# Shaping a minibinder against an AIG2-like protein

The starting design is an 82-residue minibinder that rests its second and third helices against a gamma-glutamylcyclotransferase AIG2-like domain-containing protein from Sphingomonadaceae. All structures and binding changes here are computed, and none is measured in the lab.

Target sequence: MTSDRDLLFVYGSLRPAFDGDMARWLAAAARHLGSAWASGRLYRLAGYPGFVPEGEGRVAGDLFSLPDPVPLLAVLDAFEECSEAFPEPREYRRERLVVEGPQGPVRAWAYVYARPVDALALIPDGDFLG

Starting binder sequence: MKKKKKKKKILNRIIERLRKLLKKLDALDEDDNEKETDEFFDEFLDIIFDYYSFQAENGVDDPEFNRLFLKVLRKLKKKRRR

Predicted structure:
Amino acid sequence: MTSDRDLLFVYGSLRPAFDGDMARWLAAAARHLGSAWASGRLYRLAGYPGFVPEGEGRVAGDLFSLPDPVPLLAVLDAFEECSEAFPEPREYRRERLVVEGPQGPVRAWAYVYARPVDALALIPDGDFLG
Amino acid sequence: MKKKKKKKKILNRIIERLRKLLKKLDALDEDDNEKETDEFFDEFLDIIFDYYSFQAENGVDDPEFNRLFLKVLRKLKKKRRR
């Protein structure tokens, strides 16, 4: 088993099926391991989602192995605007969580939504692409 | 002293690559093809990779890099469509 600090769970615009610029970059820079699922709720924002790892529900995503995690996570932190260059409160926070990967539970990095969700719409199936 | 000058020279080259990329993005028409945008995005990621690898090794936090980085990131994000 590779180090779990080398894994990333993505549930929005970074998923391969979204096929945006960052999704294509991640697919080229890292190794896609397959579909994955995280416990929690997915909320709809202005054209992108926010994941909260609490409550009942299941969020669909994808799992990646990061061969060069330090610089790759720095790029991702900047893209998600949660590096130190961005003001508090930040929209996302990077955390480790247990996700259901293609070969069972693993610990992976994820960008969890860090602002209040009271006014946001729930994505009913937990699948931003679906 | 010579090692400090070599490290500053490497950092300055990384920052200059980012300045050149910002100039290229500023010159890009709205209708320019996706291939040029993909190449600039790839170049941005290479620069970011080199900077943060350099930072991890040397403990650098350069305010000029951070300012340019944010400008380039915002321009590249605007070119991503819905």

On binder helix 2, Phe41 lies against target Asp21, Met22 and Trp25, and Leu45 also meets that tryptophan. Binder Ile48, Phe49 and Tyr52 cover target Asp68, Pro71, Ala74 and Val75. On helix 3, Phe69, Leu70 and Leu73 touch target Ala78, Phe86 and Phe79 respectively, while Lys77 engages target Phe79 and Glu81. Binder Asp38, on helix 2, and Arg80, in the closing loop, both sit near target Asp21. Every change is made to the binder, and each variant is compared with the running best.

1. Is Ile48→Leu + Tyr52→Leu + Arg80→Ser harmful or helpful to the complex? Harmful, by prediction. The original residues touch target Val75, Pro71 and Ala74, and Asp21, in that order. The variant cannot be placed reliably on the target, so its contacts are unknown and no single change can be blamed.

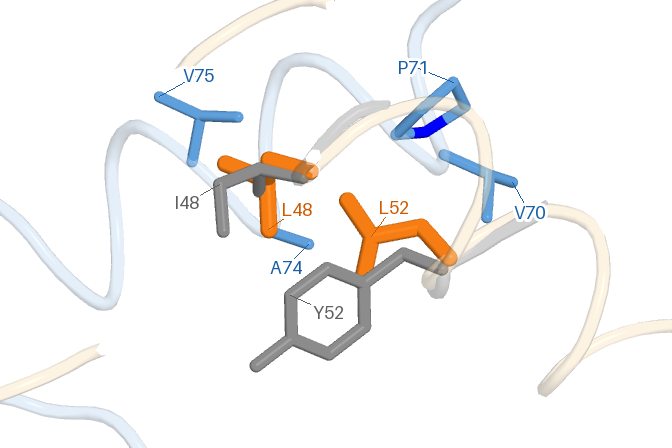
Tyr52→Leu + Ile48→Leu laid onto the earlier pose near target Val70, Pro71, Ala74 and Val75, with old side chains gray, new ones orange and target residues blue. Throughout, dashed lines are the polar contacts of just the one model drawn; a bond that most other predictions lack is treated as absent in the text.

2. What verdict describes the predicted effect of Phe49→His + Arg80→Ser on binding? Decline. Binder Phe49 rests on target Asp68 and Pro71, and binder Arg80 on target Asp21. Histidine is more polar than phenylalanine, and serine lacks arginine's reach and charge. Either could matter, but no dependable pose emerges to show which.

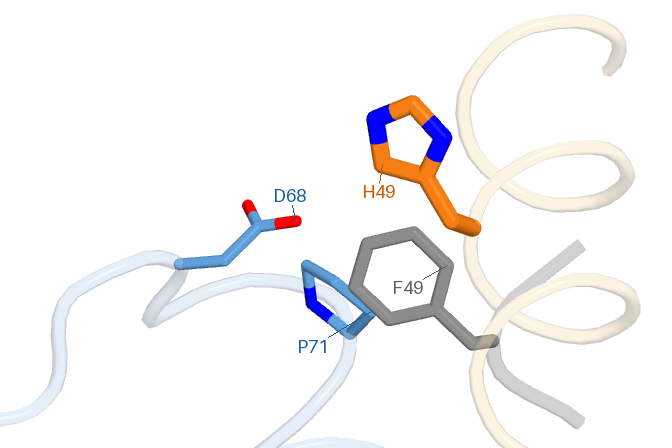
Phe49→His beside target Asp68 and Pro71.

3. Does Leu45→Ile + Tyr52→Asn + Phe69→Trp impair binding? Yes, modelled binding is impaired. The changes alter the branching beside target Trp25, remove the ring over target Pro71 and Ala74, and enlarge the ring at target Ala78. A poorer fit is plausible, although the variant's placement is uncertain.

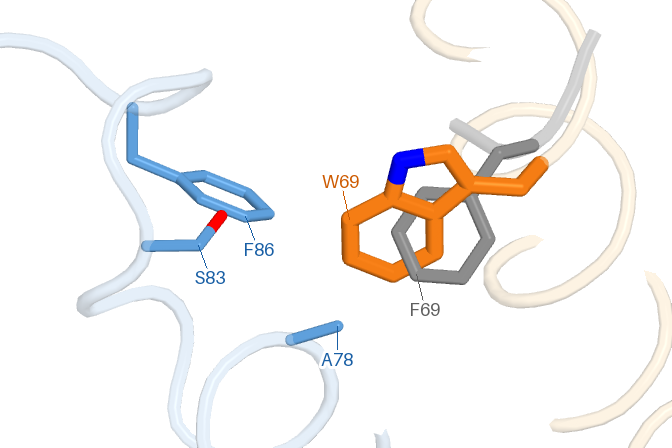
Phe69→Trp laid onto the earlier pose near target Ala78, Ser83 and Phe86.

4. Does Ala56→Tyr + Leu73→Arg + Arg80→Ala help or harm the complex? It harms the predicted complex. Binder Ala56 only grazes target Val70, whereas Leu73 lies against target Phe79 and Arg80 against target Asp21. Putting a charge into a nonpolar contact may be costly, as may shortening residue 80, but there is no trustworthy pose to check.

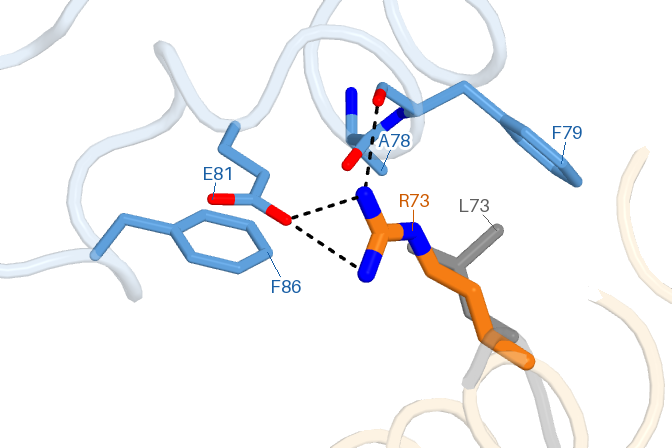
Leu73→Arg among target Ala78, Phe79, Glu81 and Phe86.

5. What is Ala56→Gly + Lys77→Gln expected to bring for binding? Decline. Binder Lys77 lies along target Phe79, hydrogen-bonds to its backbone and forms a salt bridge with target Glu81. Neutral glutamine cannot keep that bridge, and glycine tends to loosen helices. Both explanations are inferences, since the variant finds no clear seat.

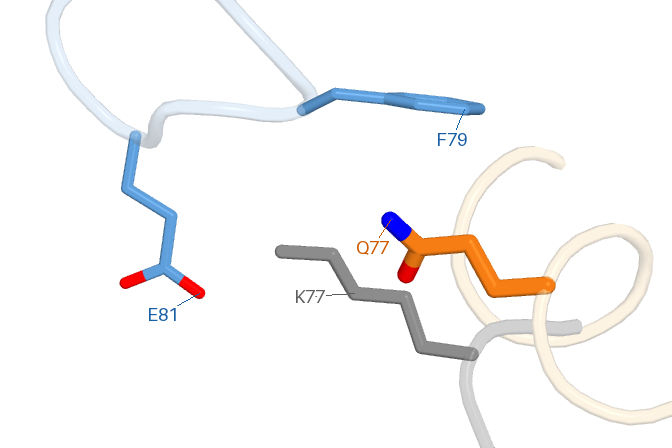
Lys77→Gln beside target Phe79 and Glu81.

6. Does Asp42→Gln weaken binding? No, predicted binding stays about the same. On binder helix 2, Asp42 has no consistent partner, and glutamine only brushes target Asp21 and Trp25. Such light contact seems to add little, and the starting design remains the running best.

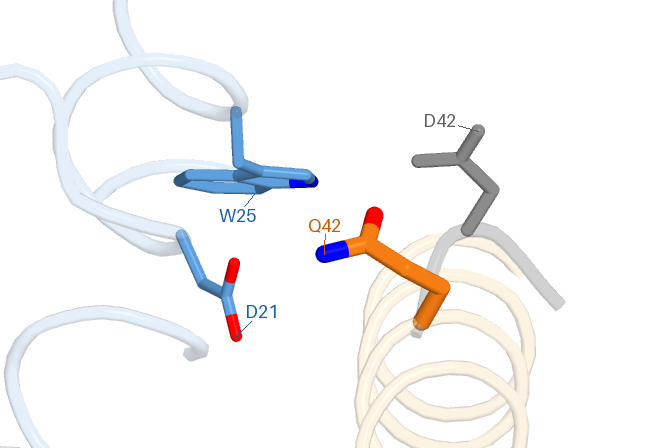
Asp42→Gln near target Asp21 and Trp25.

7. Is Tyr52→Phe harmful or helpful? Neither; the prediction is roughly neutral. Phenylalanine still covers target Pro71 and Ala74 and adds Val75, while binder Phe49 loses touch with target Asp68. The hydroxyl appears dispensable, suggesting that the ring does the work. The change is not kept.

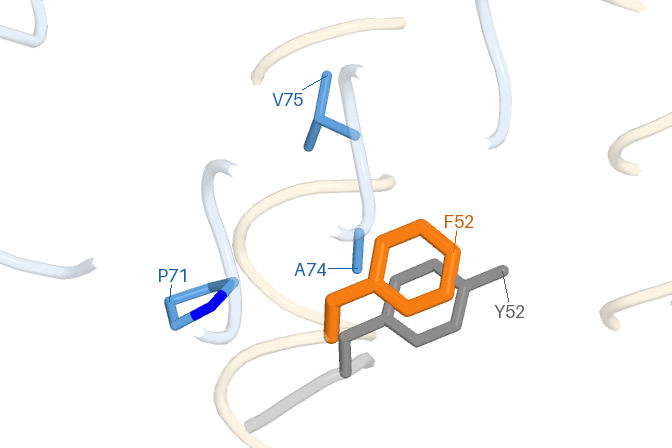
Tyr52→Phe against target Pro71, Ala74 and Val75.

8. Which word sums up the modelled binding effect of Phe49→Asp + Arg80→Ile? Decline. An acid replaces the ring beside target Asp68 and Pro71, and a positive charge disappears beside target Asp21. Both changes seem ill suited to acidic neighbors, though the new pose is too uncertain to confirm this.

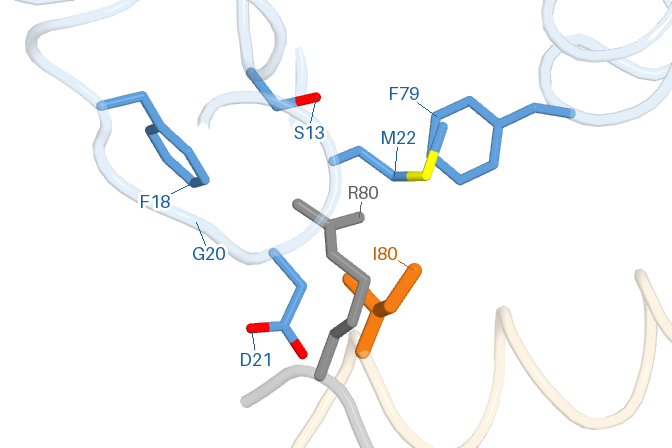
Arg80→Ile with nearby target residues including Phe18, Asp21, Met22 and Phe79.

9. Does Asp46→Asn + Leu73→Phe impair binding? No, it improves predicted binding. Where binder Leu73 touches target Phe79, the larger phenylalanine reaches target loop residues Glu81 and Phe86, although binder Lys77 loses its packing and hydrogen bond with target Phe79. Binder residue 46, on helix 2, has no steady partner in either form. The new ring may explain the gain, but so may removing a negative charge. Both changes enter the running best.

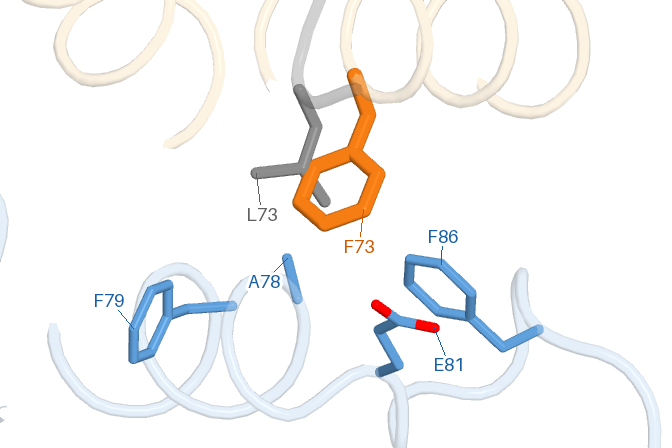
Leu73→Phe among target Ala78, Phe79, Glu81 and Phe86.

10. Is Leu45→Asn + Leu70→Phe + Phe73→Ala helpful or harmful? Very harmful, in the prediction. In the running best, Leu45 meets target Met22 and Trp25, Leu70 meets target Ala85 and Phe86, and Phe73 meets target Glu81 and Phe86. The variant has no reliable pose. A polar amide at 45 and a mere methyl at 73 may erode packing on both binder helices at once.

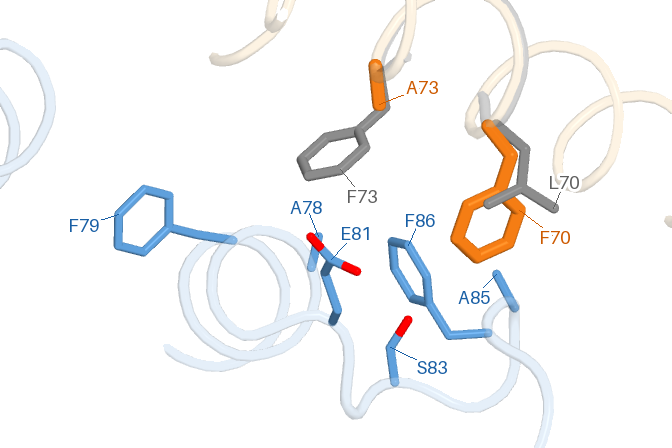
Leu70→Phe + Phe73→Ala laid onto the earlier pose near target Phe79, Glu81, Ala85 and Phe86.

11. What does Tyr52→Asp + Lys77→Met mean for computed binding? Decline, and a large one. A charged group replaces the ring on nonpolar target Pro71 and Ala74, and methionine cannot keep the salt bridge to target Glu81. Either loss could explain why the variant cannot be placed with confidence.

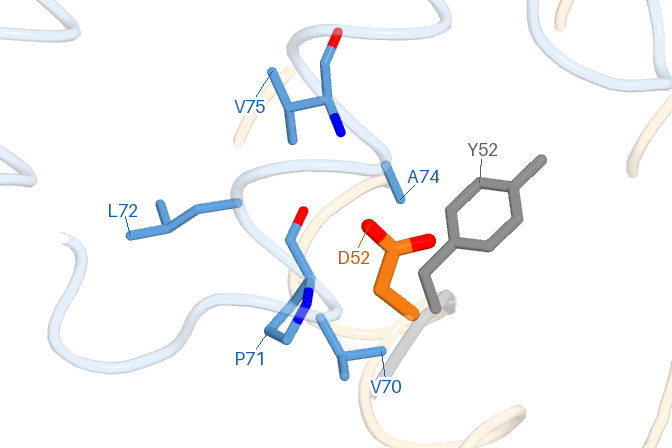
Tyr52→Asp laid onto the earlier pose near target Val70, Pro71, Leu72, Ala74 and Val75.

12. Does Asp38→Ser weaken binding? No, predicted binding improves greatly. Binder Asp38 holds a negative charge close to target Asp21, whereas serine hydrogen-bonds to that residue, so a likely repulsion becomes an attraction. Farther along the binder helix, Asn46 gains a hydrogen bond to target Trp25, Phe49 settles against the same ring, and Leu45 reaches target Val75. This single change earns the credit and is carried forward.

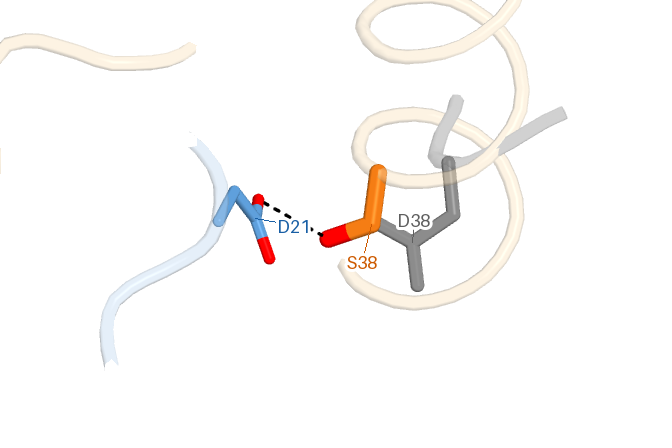
Asp38→Ser beside target Asp21.

13. Does Ser38→Leu + Leu70→Met + Arg80→Met harm or help the complex? It harms the modelled complex severely. Binder Leu38 loses the hydrogen bond to target Asp21, and Met80 touches target Asp21 and Met22 without arginine's salt bridge. The pose shifts: binder Met70 lies on target Ala85 and Phe86, and binder Tyr52 and Phe73 gain contacts, but binder Phe41 and Leu45 lose some, and Asn46 drops its bond to target Trp25. The added packing apparently cannot make up for the lost polar pairings.

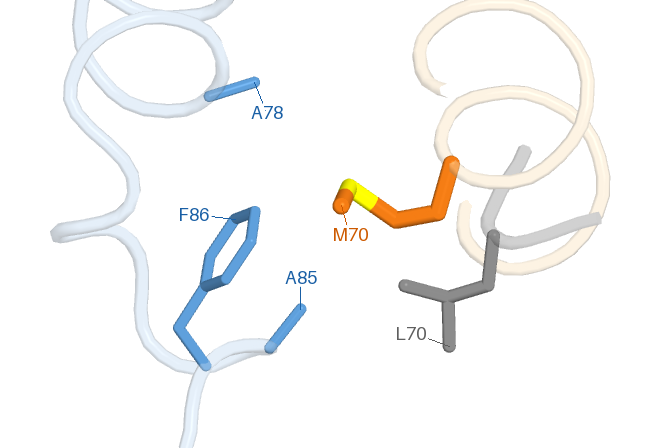
Leu70→Met near target Ala78, Ala85 and Phe86.

14. What verdict fits the predicted effect of Asp42→Gln on the present running best? Improvement. Aspartate only skims target Asp21 and Trp25, while the longer, neutral glutamine hydrogen-bonds to the Asp21 backbone and lies against Trp25. Binder Arg82 also gains a salt bridge with target Glu80. The change is kept. Its neutral result in variant 6 suggests that it depends on the changes adopted since.

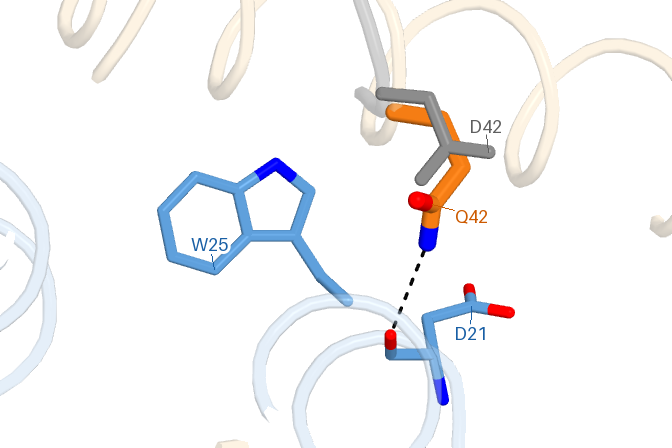
Asp42→Gln beside target Asp21 and Trp25.

15. Does Ser53→Ala impair binding? No, computed binding is left about as it was. Either small side chain on binder helix 2 touches target Pro71, so the hydroxyl seems to contribute little. The running best retains serine.

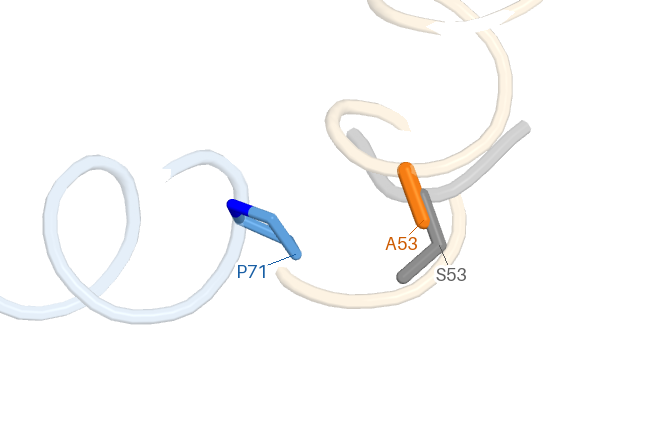
Ser53→Ala beside target Pro71.

16. Is Leu45→Ala + Ile48→Leu + Leu70→Tyr harmful or helpful? Helpful, by prediction. Binder Ala45 keeps target Trp25 but gives up Met22 and Val75, and binder residue 48 switches from target Val75 to Phe79. Binder Phe44 and Phe73 also reach that ring, and Tyr52 picks up target Val75. Binder residue 70 loses its faint touch on target Ala85, and Arg82 its bridge to target Glu80. Closer packing around target Phe79 may explain the gain, though no change is isolated. All three are kept.

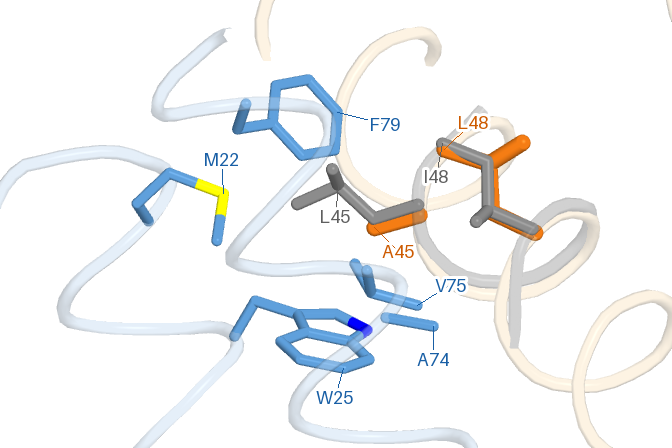
Leu45→Ala + Ile48→Leu among target Met22, Trp25, Ala74, Val75 and Phe79.

17. What binding effect is expected from Ser53→Ala in this repacked design? None, essentially. Alanine again preserves the contact with target Pro71, and serine again stays in the running best.

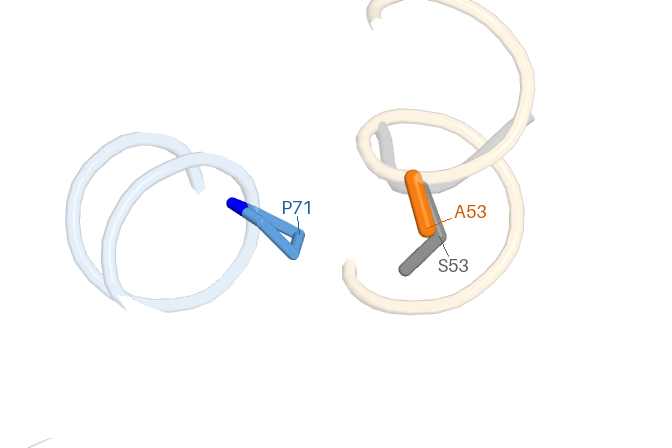
Ser53→Ala next to target Pro71.

18. Does Tyr51→Ser impair binding? Yes, predicted binding is weaker. Neither side chain at this position on binder helix 2 makes steady contact with the target, so the contacts do not explain the result. Tyrosine stays.

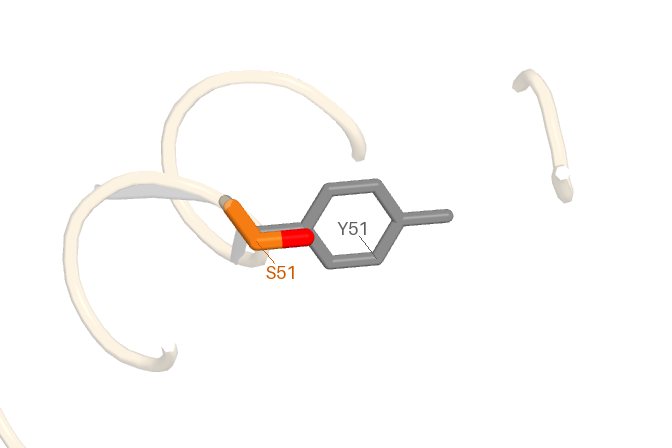
Tyr51→Ser, with no target residue close enough to be drawn.

The best design overall is variant 16, which carries Asp38→Ser + Asp42→Gln + Leu45→Ala + Asp46→Asn + Ile48→Leu + Leu70→Tyr + Leu73→Phe. Its predicted binding is far better than that of the starting design, and its interface is modelled with confidence.

Final binder sequence: MKKKKKKKKILNRIIERLRKLLKKLDALDEDDNEKETSEFFQEFANILFDYYSFQAENGVDDPEFNRLFYKVFRKLKKKRRR

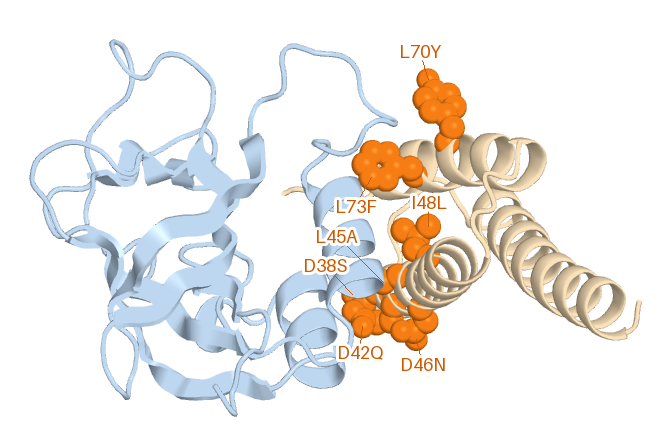
The whole final complex, with the target pale blue, the binder pale orange and side chains that differ from the start as orange spheres.

Around target Asp21 and Trp25, the predictions favor neutral hydrogen-bonding groups on the binder. Ser38 has the clearest support, Gln42 helps once the earlier changes are in place, and Asn46 bonds to the tryptophan. They also favor keeping binder Lys77 and Arg80 opposite target Glu81 and Asp21, although these are only ever replaced alongside other residues.

Across the nonpolar surface, the predictions favor rings and well-fitted hydrophobic side chains. Binder Phe41, Phe44, Leu48 and Phe73 gather around target Phe79, binder Phe49 and Tyr52 cover the target helix from Pro71 to Val75, and binder Phe69 and Phe73 reach target Phe86. On the binder, position 52 accepts tyrosine or phenylalanine, 53 accepts serine or alanine, and alanine suffices at 45 in the final setting.

The predictions favor avoiding an acid close to target Asp21, polar or charged replacements for the contacting rings, and trades of hydrogen bonds or salt bridges for nonpolar bulk. They also favor leaving binder Tyr51 in place, even though it has no steady partner on the target.